The target is a glutaredoxin family protein from a Nitrospinota bacterium: MKKEIELTMYSRPDCHLCDEMEEMVMLVSKKVPVRLLRADISNDAELNKRYGMDIPVLEHNGQCLAKHRAHEKTLLAKLEKLARKEGD

The starting binder is a nanobody, numbered sequentially along its chain: QVQLVESGGGLVQTGGSLRLSCAASGRTLDNYAVGWFRQAPGKEREFVSSISWDGNILFYANSVKGRFTISRDNAKNTVYLQMNSLKAEDTAVYYCAAKPPSRRGIGRAEEYDYWGQGTQVTVSS

A model of the two together, with the target as the first chain:
């Protein structure tokens, strides 16, 4: 049974770097099943304090996988490692 | 060419629910991301929610997070926006829009090539 890896990306709607990270996630998702929730930090003081200078921030279970940009091979390797642990 | 028609708008009391539908014709939405945008009188159009072509990427504006749910049914060539716990601030014309695969990002209105004519949602106390 294949299980999607659930990712959260802290972002804003008008964020070009966030759109690039989304595209990178789409690209690697062809090899490792993922489900991505983009979380809008606009008008949220706590999220802006935590993430506002670092967006996009891609996380799995609270652990940062990438900030600002992701390289395809690096992100894929991280997701493949997570997928093996989820398959246990 | 994609033709989009929104439906399901109307008048509802605060705390109520509505389900908007965005039905496509001309082409299937199989390769399109779909977004919902809204515009209240005297205000700029704002992003509400969007969903990637395969349904695996979801995005919600902070103002609707936890209250609205976007979903798609590609077999019916339709995207839905379930709106719960409606507030007066949600009053607006709601537009669905489709983004072809050649465009970037699901949160940016300028990347959406096809737009419906809109459906009015009015929330009264």
């Amino acid at each position: 049974m294949k299980k999607e890896i659930e990712l959260t990306m802290y972002s804003r709607p008008d964020c070009h770097l966030c759109d690039e990270m989304e595209e990178m996630v789409m690209l690697v998702s062809k090899k490792v099943p993922v489900r991505l929730l983009r979380a809008d930090i606009s008008n949220d003081a706590e999220l802006n304090k935590r993430y506002g200078m670092d967006i996009p921030v891609l996380e799995h279970n609270g652990q940062c996988l990438a900030k600002h940009r992701a390289h395809e091979k690096t992100l894929l390797a991280k997701l493949e490692k997570l997928a093996r642990k989820e398959g246990d | 060419q994609v033709q989009l028609v929104e439906s399901g708008g109307g008048l509802v009391q605060t705390g109520g629910s509505l389900r908007l539908s965005c039905a496509a014709s001309g082409r299937t939405l199989d390769n399109y991301a779909v977004g919902w945008f809204r515009q209240a009188p005297g205000k700029e159009r704002e992003f509400v929610s969007s969903i990637s072509w395969d349904g695996n990427i979801l995005f919600y504006a902070n103002s609707v997070k936890g209250r609205f749910t976007i979903s798609r049914d590609n077999a019916k060539n339709t995207v839905y926006l379930q709106m719960n716990s409606l507030k007066a601030e949600d009053t607006a014309v709601y537009y669905c829009a489709a983004k072809p695969p050649s465009r970037r990002g699901i949160g940016r209105a300028e990347e959406y090539d096809y737009w419906g004519q809109g459906t009015q949602v009015t929330v009264s106390s």

All the structures and outcomes here come from computational predictions of the interface, not from measurements.

In which direction does W53Y shift predicted affinity, given that the binder's W53, in CDR2, only grazes M26 on a target helix? Upward. Y53 packs against M26, perhaps because its smaller ring settles more easily beside the methionine. This variant becomes the baseline.

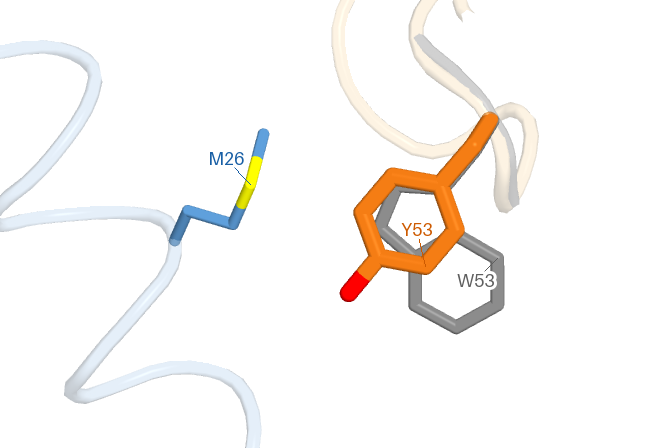
W53Y beside target M26, with the old side chain gray, the new one orange and target residues blue. Here and below, any dashes link polar atoms that lie close in one sampled model; the text counts only contacts that most of the models share.

The backbone of L58, in CDR2, hydrogen-bonds to the backbone of target strand residues L36 and R38. Does L58F make the binder stickier? No, it is predicted to be much less sticky. F58 keeps the backbone pairing and adds packing on target R35, so the contacts do not explain the loss. L58 stays.

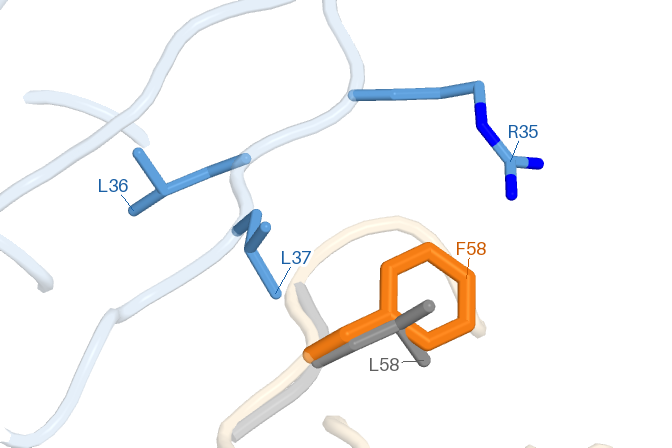
L58F with target R35, L36 and L37.

G107, in CDR3, lightly brushes target P13. Would G107I hold the target more firmly than the baseline does? No, far less firmly in the prediction, which finds no reliable pose. The loop may need glycine's flexibility, or may lack room for a branched side chain. G107 stays.

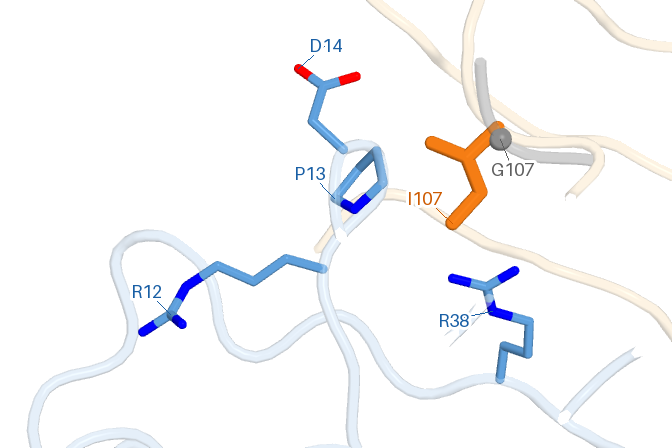
G107I laid onto the earlier pose, with target R12, P13, D14 and R38.

Is binding better or worse with N56I, L58G, F59K and G105I together? In CDR2, N56 and L58 pair with the target strand and F59 packs on target R12, P13, R38 and D40, while G105 in CDR3 skims target D19 and E22. Predicted binding is much worse, with no dependable placement. Lysine near the target's arginines could be unfavorable, but no single substitution can be blamed. The baseline stands.

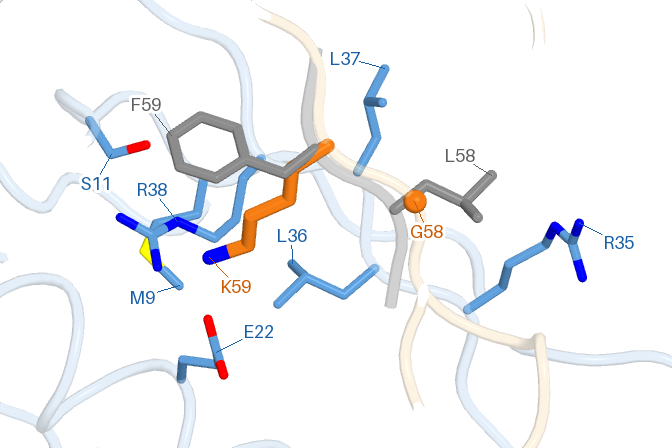
F59K and L58G laid onto the earlier pose, with target E22 and R35 to R38.

Which way does affinity move with S52N, N56D, F59Y and R108S? S52, in CDR2, has no steady target contact, N56 bonds to the backbone of target L36, F59 lies on the patch around target P13, and R108 in CDR3 packs on target D14. Predicted affinity drops sharply, and the pose is uncertain. Removing a positive charge and adding a negative one may suit this partly acidic surface poorly, though the effects cannot be separated. None is kept.

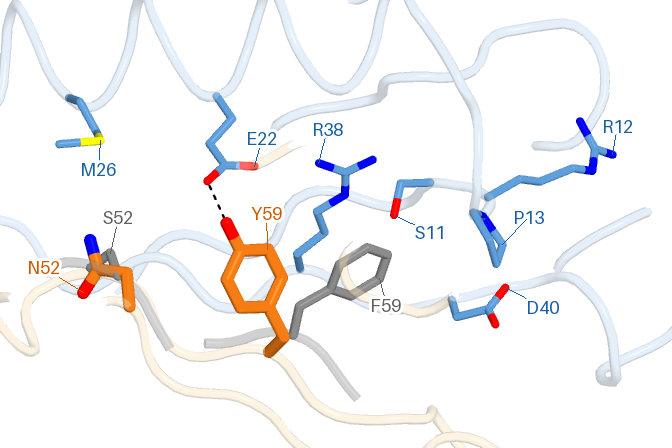
F59Y and S52N with target R12, P13, E22, M26, R38 and D40.

Does R108F alone, replacing the arginine that rests on target D14, give a stickier binder? No, the variant is modelled as far less sticky and has no convincing pose. Phenylalanine offers neither charge nor side-chain hydrogen bonds to the nearby aspartates, which probably matters. R108 stays.

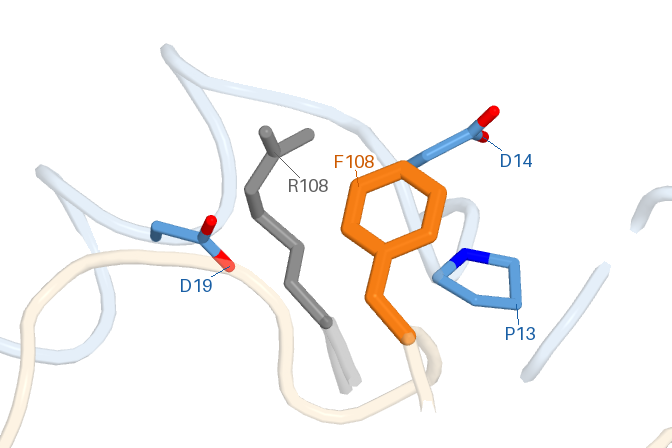
R108F with target P13, D14 and D19.

R104, in CDR3, packs on E23 of the target helix and forms a salt bridge with it. Does R104K leave the target more firmly bound? Yes, more firmly, according to the prediction. K104 still packs on E23, although the salt bridge is not seen in this model. Lysine preserves a positive charge near the glutamate, but the contacts do not reveal why it does better. The baseline now carries Y53 and K104.

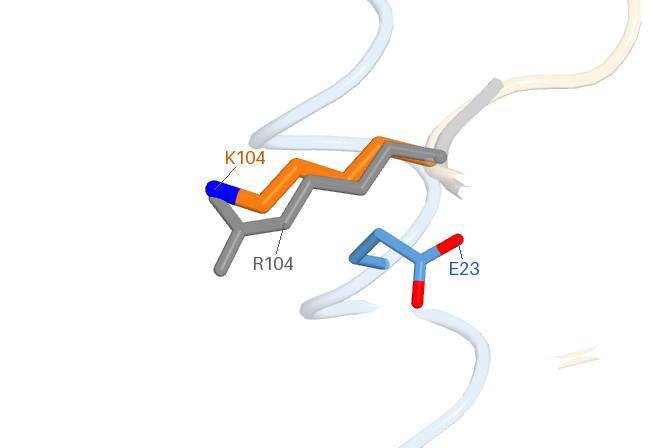
R104K beside target E23.

In this baseline, R108 packs on target D14 and H16, hydrogen-bonds to H16 and forms a salt bridge with D19. Is R108Y better or worse? Much worse for predicted binding. Y108 packs on D14 and bonds to its backbone, but gives up H16 and D19. Elsewhere, the binder gains a salt bridge from K104 to target E23 and hydrogen bonds to target S42 and D19, while losing K65's salt bridge to target D44 and I106's packing on target E22. The gains apparently cannot make up for the missing arginine, so it stays.

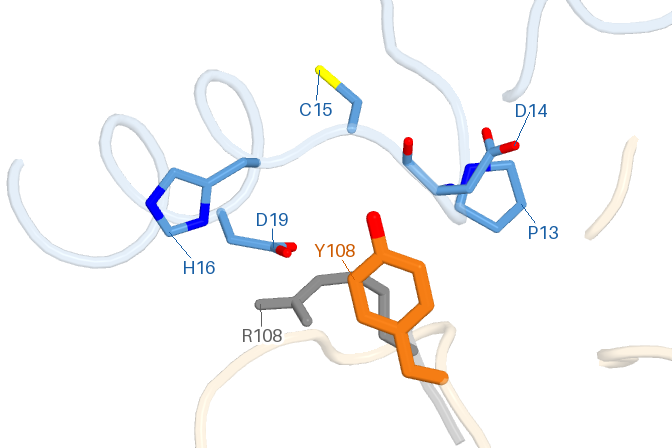
R108Y with target P13, D14, C15, H16 and D19.

Where does affinity go with N56L, F59G, G105H and I106P? N56 pairs with target L36, F59 covers the target's P13 patch, G105 skims the helix, and I106 in CDR3 both packs on target E22 and bonds to it through its backbone. Steeply downward, the prediction says, with no trustworthy pose. Glycine removes the ring at 59 and proline removes the backbone NH at 106, either of which could contribute. The baseline is unchanged.

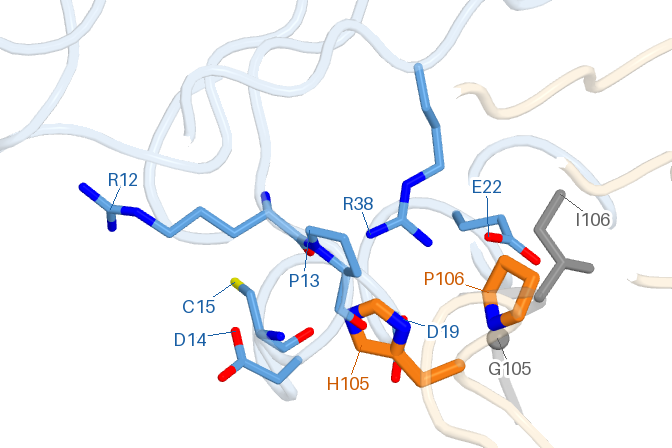
G105H and I106P laid onto the earlier pose, with target P13, D14, D19, E22 and R38.

Do S52G, K104A, G107N and R108Y make the binder stickier? S52 lacks a steady partner, K104 packs on target E23, G107 grazes target P13 and R38, and R108 engages target D14, H16 and D19. No, the variant is expected to be much less sticky, and its placement is unresolved. R108Y is already costly alone, and K104A strips another positive charge from the loop facing the acidic helix. All are set aside.

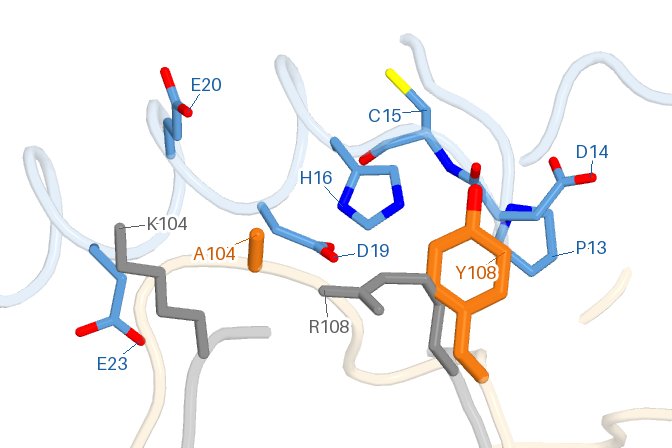
R108Y and K104A laid onto the earlier pose, with target D14, H16, D19 and E23.

I57, in CDR2, packs between the target's helix and strand, on E22, M26 and L36. Would I57F grip the target more firmly? No, the computed grip is far weaker, and no pose emerges with confidence. The larger ring may not fit this groove with the rest of the binder as it is. The baseline keeps I57.

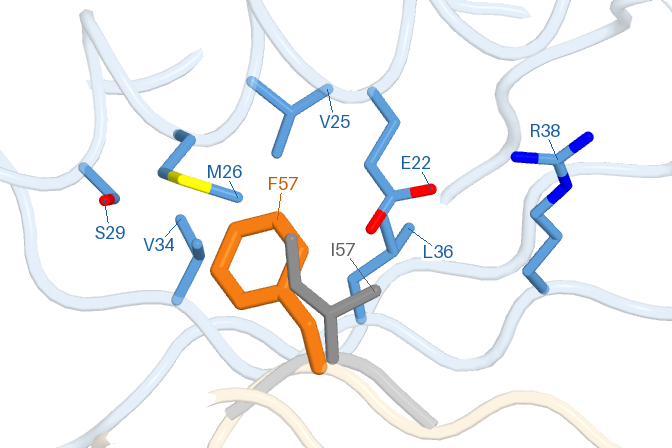
I57F with target E22, V25, M26, S29, V34, L36 and R38.

Does F59I, replacing the ring that lies on target R12, P13, R38 and D40, bind better or worse? Much worse, as modelled. The pose shifts, and I59 packs on target L36 and R38. In the binder's framework, Y60 gains backbone pairing with target R38, but F47 leaves target P13 and N62 leaves target D40. A branched side chain seems a poor substitute for the broad, flat ring, so F59 stays.

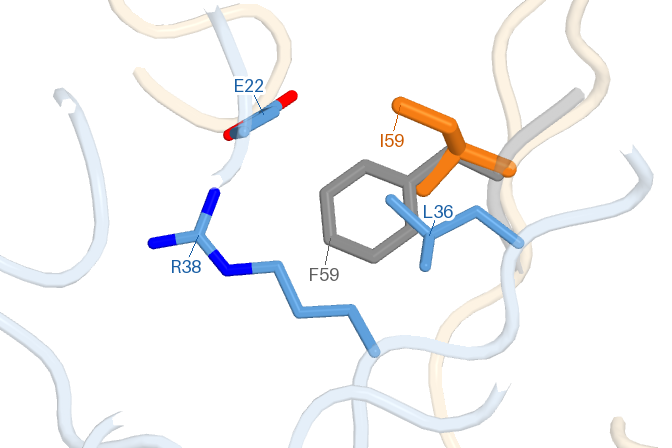
F59I with target E22, L36 and R38, the old binder laid onto the new pose.

How does affinity respond to R108V, at the arginine that reaches target D14, H16 and D19? It is predicted to fall a long way. V108 merely brushes target P13. The binder's G55 gains a backbone hydrogen bond to target R35, but F47, K65 and I106 lose their contacts with target P13, D44 and E22, respectively. Short and uncharged, valine presumably cannot serve the aspartates any more than the aromatic replacements can. R108 is retained.

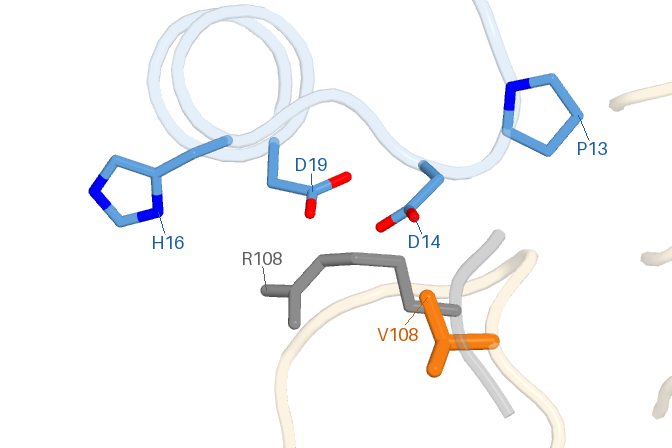
R108V with target P13, D14, H16 and D19.

Is a variant with I57L, L58S, K104L and G105L stickier? I57 occupies the groove by target M26, L58 pairs with the strand, K104 rests on target E23, and G105 skims target D19, E22 and E23. No, it is predicted to be far less sticky, with no settled pose. Leucines facing a row of carboxylates are a plausible liability, though the CDR2 substitutions may also matter. The baseline holds.

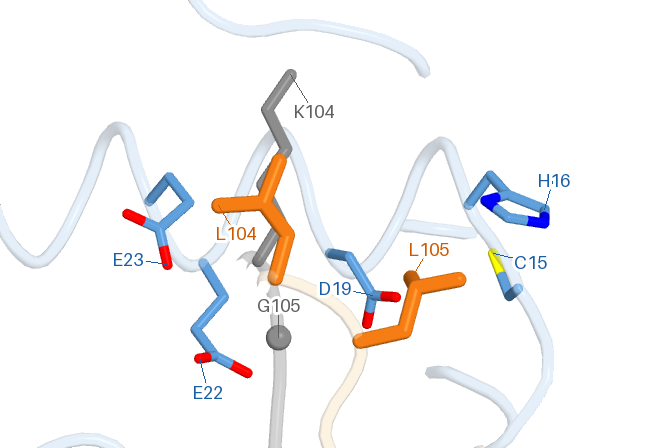
K104L and G105L laid onto the earlier pose, with target H16, D19, E22 and E23.

Would Y53H, G55A, F59L and I106Q bind the target more firmly? In CDR2, Y53 only lightly touches target M26 in the current model, G55 grazes target R35 and F59 covers the P13 patch, while I106 holds target E22. No, much less firmly by the prediction, which cannot place the binder reliably. Losing the ring at 59 and the hydrophobic side chain at 106 may both hurt, but neither is isolated here. Nothing carries forward.

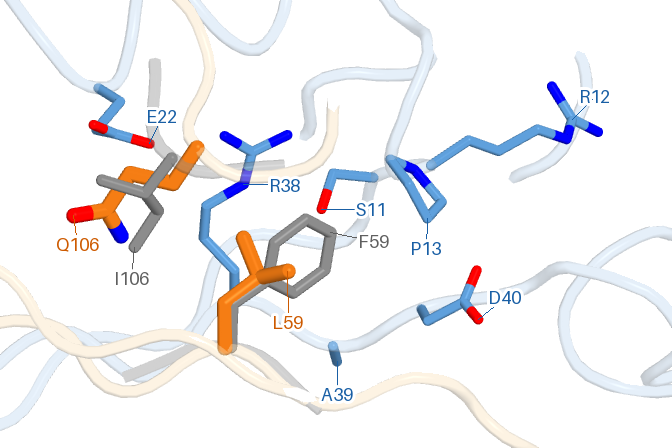
F59L and I106Q laid onto the earlier pose, with target R12, P13, E22, R38 and D40.

Is F59M better or worse than the phenylalanine packed on target R12, P13, R38 and D40? Far worse in predicted binding. M59 keeps P13, R38 and D40 but loses R12. The binder's G55, I57 and R108 gain contacts with target R35, R38 and P13, respectively, yet F47 again leaves P13 and N62 leaves D40. The rigid ring may help seat the neighboring framework in this pose, as a flexible methionine cannot. F59 stays.

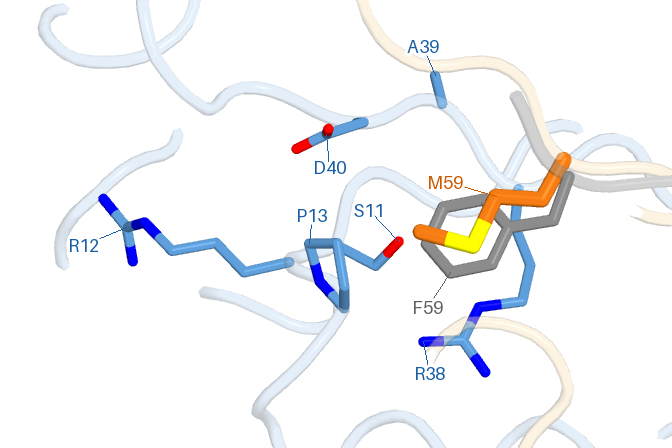
F59M with target S11, R12, P13, R38, A39 and D40.

In which direction do Y53W, G55A, I57F and L58F together shift affinity? Y53 and G55 graze target M26 and R35, I57 packs on target E22, M26 and L36, and L58 pairs with target L36 and R38. Upward; predicted affinity rises, and this variant becomes the baseline. The pose shifts so that F58 pairs with target V34 and L36, two residues along the strand, and packs on E4 and R35. F57 lies on target V25, M26, S29 and L36, while W53 and A55 have no steady contact.

The binder's S52 now packs on target M26, and N56 trades its bond to target L36 for packing on S29 and P33. F47 leaves target P13, and F59 leaves target R12. I57F and L58F each do badly alone, so the new alignment probably accommodates rings that the old one does not. Which substitutions drive the shift is unknown.

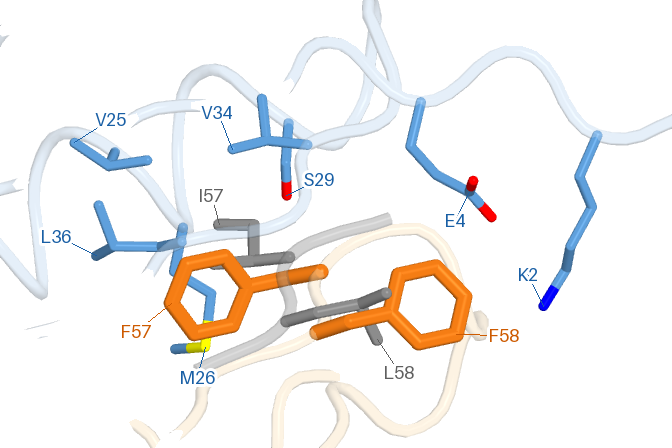
I57F and L58F with target E4, V25, M26, S29, V34 and L36, the old binder laid onto the new pose.

This is the best design overall, with a confidently modelled interface and much better predicted binding than the start. With W53 restored, it differs by G55A, I57F, L58F and R104K: QVQLVESGGGLVQTGGSLRLSCAASGRTLDNYAVGWFRQAPGKEREFVSSISWDANFFFYANSVKGRFTISRDNAKNTVYLQMNSLKAEDTAVYYCAAKPPSRKGIGRAEEYDYWGQGTQVTVSS

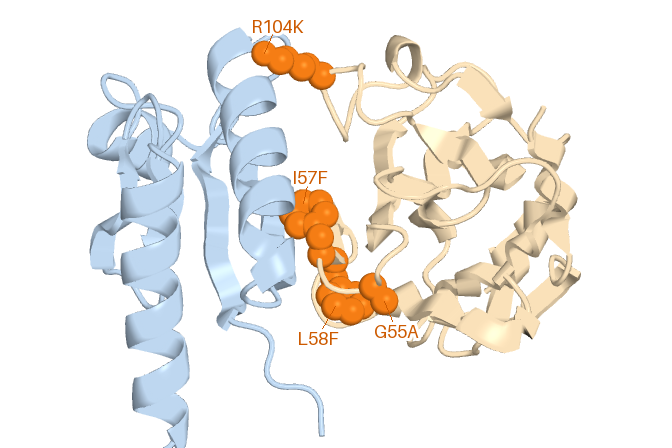
The final complex, with the target pale blue, the binder pale orange and side chains that differ from the start as orange spheres.

The predictions favor a binder that pairs its backbone with the target strand from V34 to R38, here through N56, F58, Y60 and N62. Beside that pairing, they favor hydrophobic packing: F57 on target V25, M26, S29 and L36, F59 on target E22, L36 and R38, and I106 on target E22, E23 and M26. Phenylalanines at 57 and 58 are favored only as part of the combination that shifts the pose.

For the target's acidic patch, the predictions favor positive side chains. The binder's R108 forms salt bridges with target D14 and D19, while K99 bridges to target E23 and K104 packs against it. The backbones of G105 and I106 add hydrogen bonds to target E23 and E22. Judging from variants of the earlier pose, the changes to avoid are an uncharged residue at 108, an aliphatic one at 59 and a bulky replacement for G107.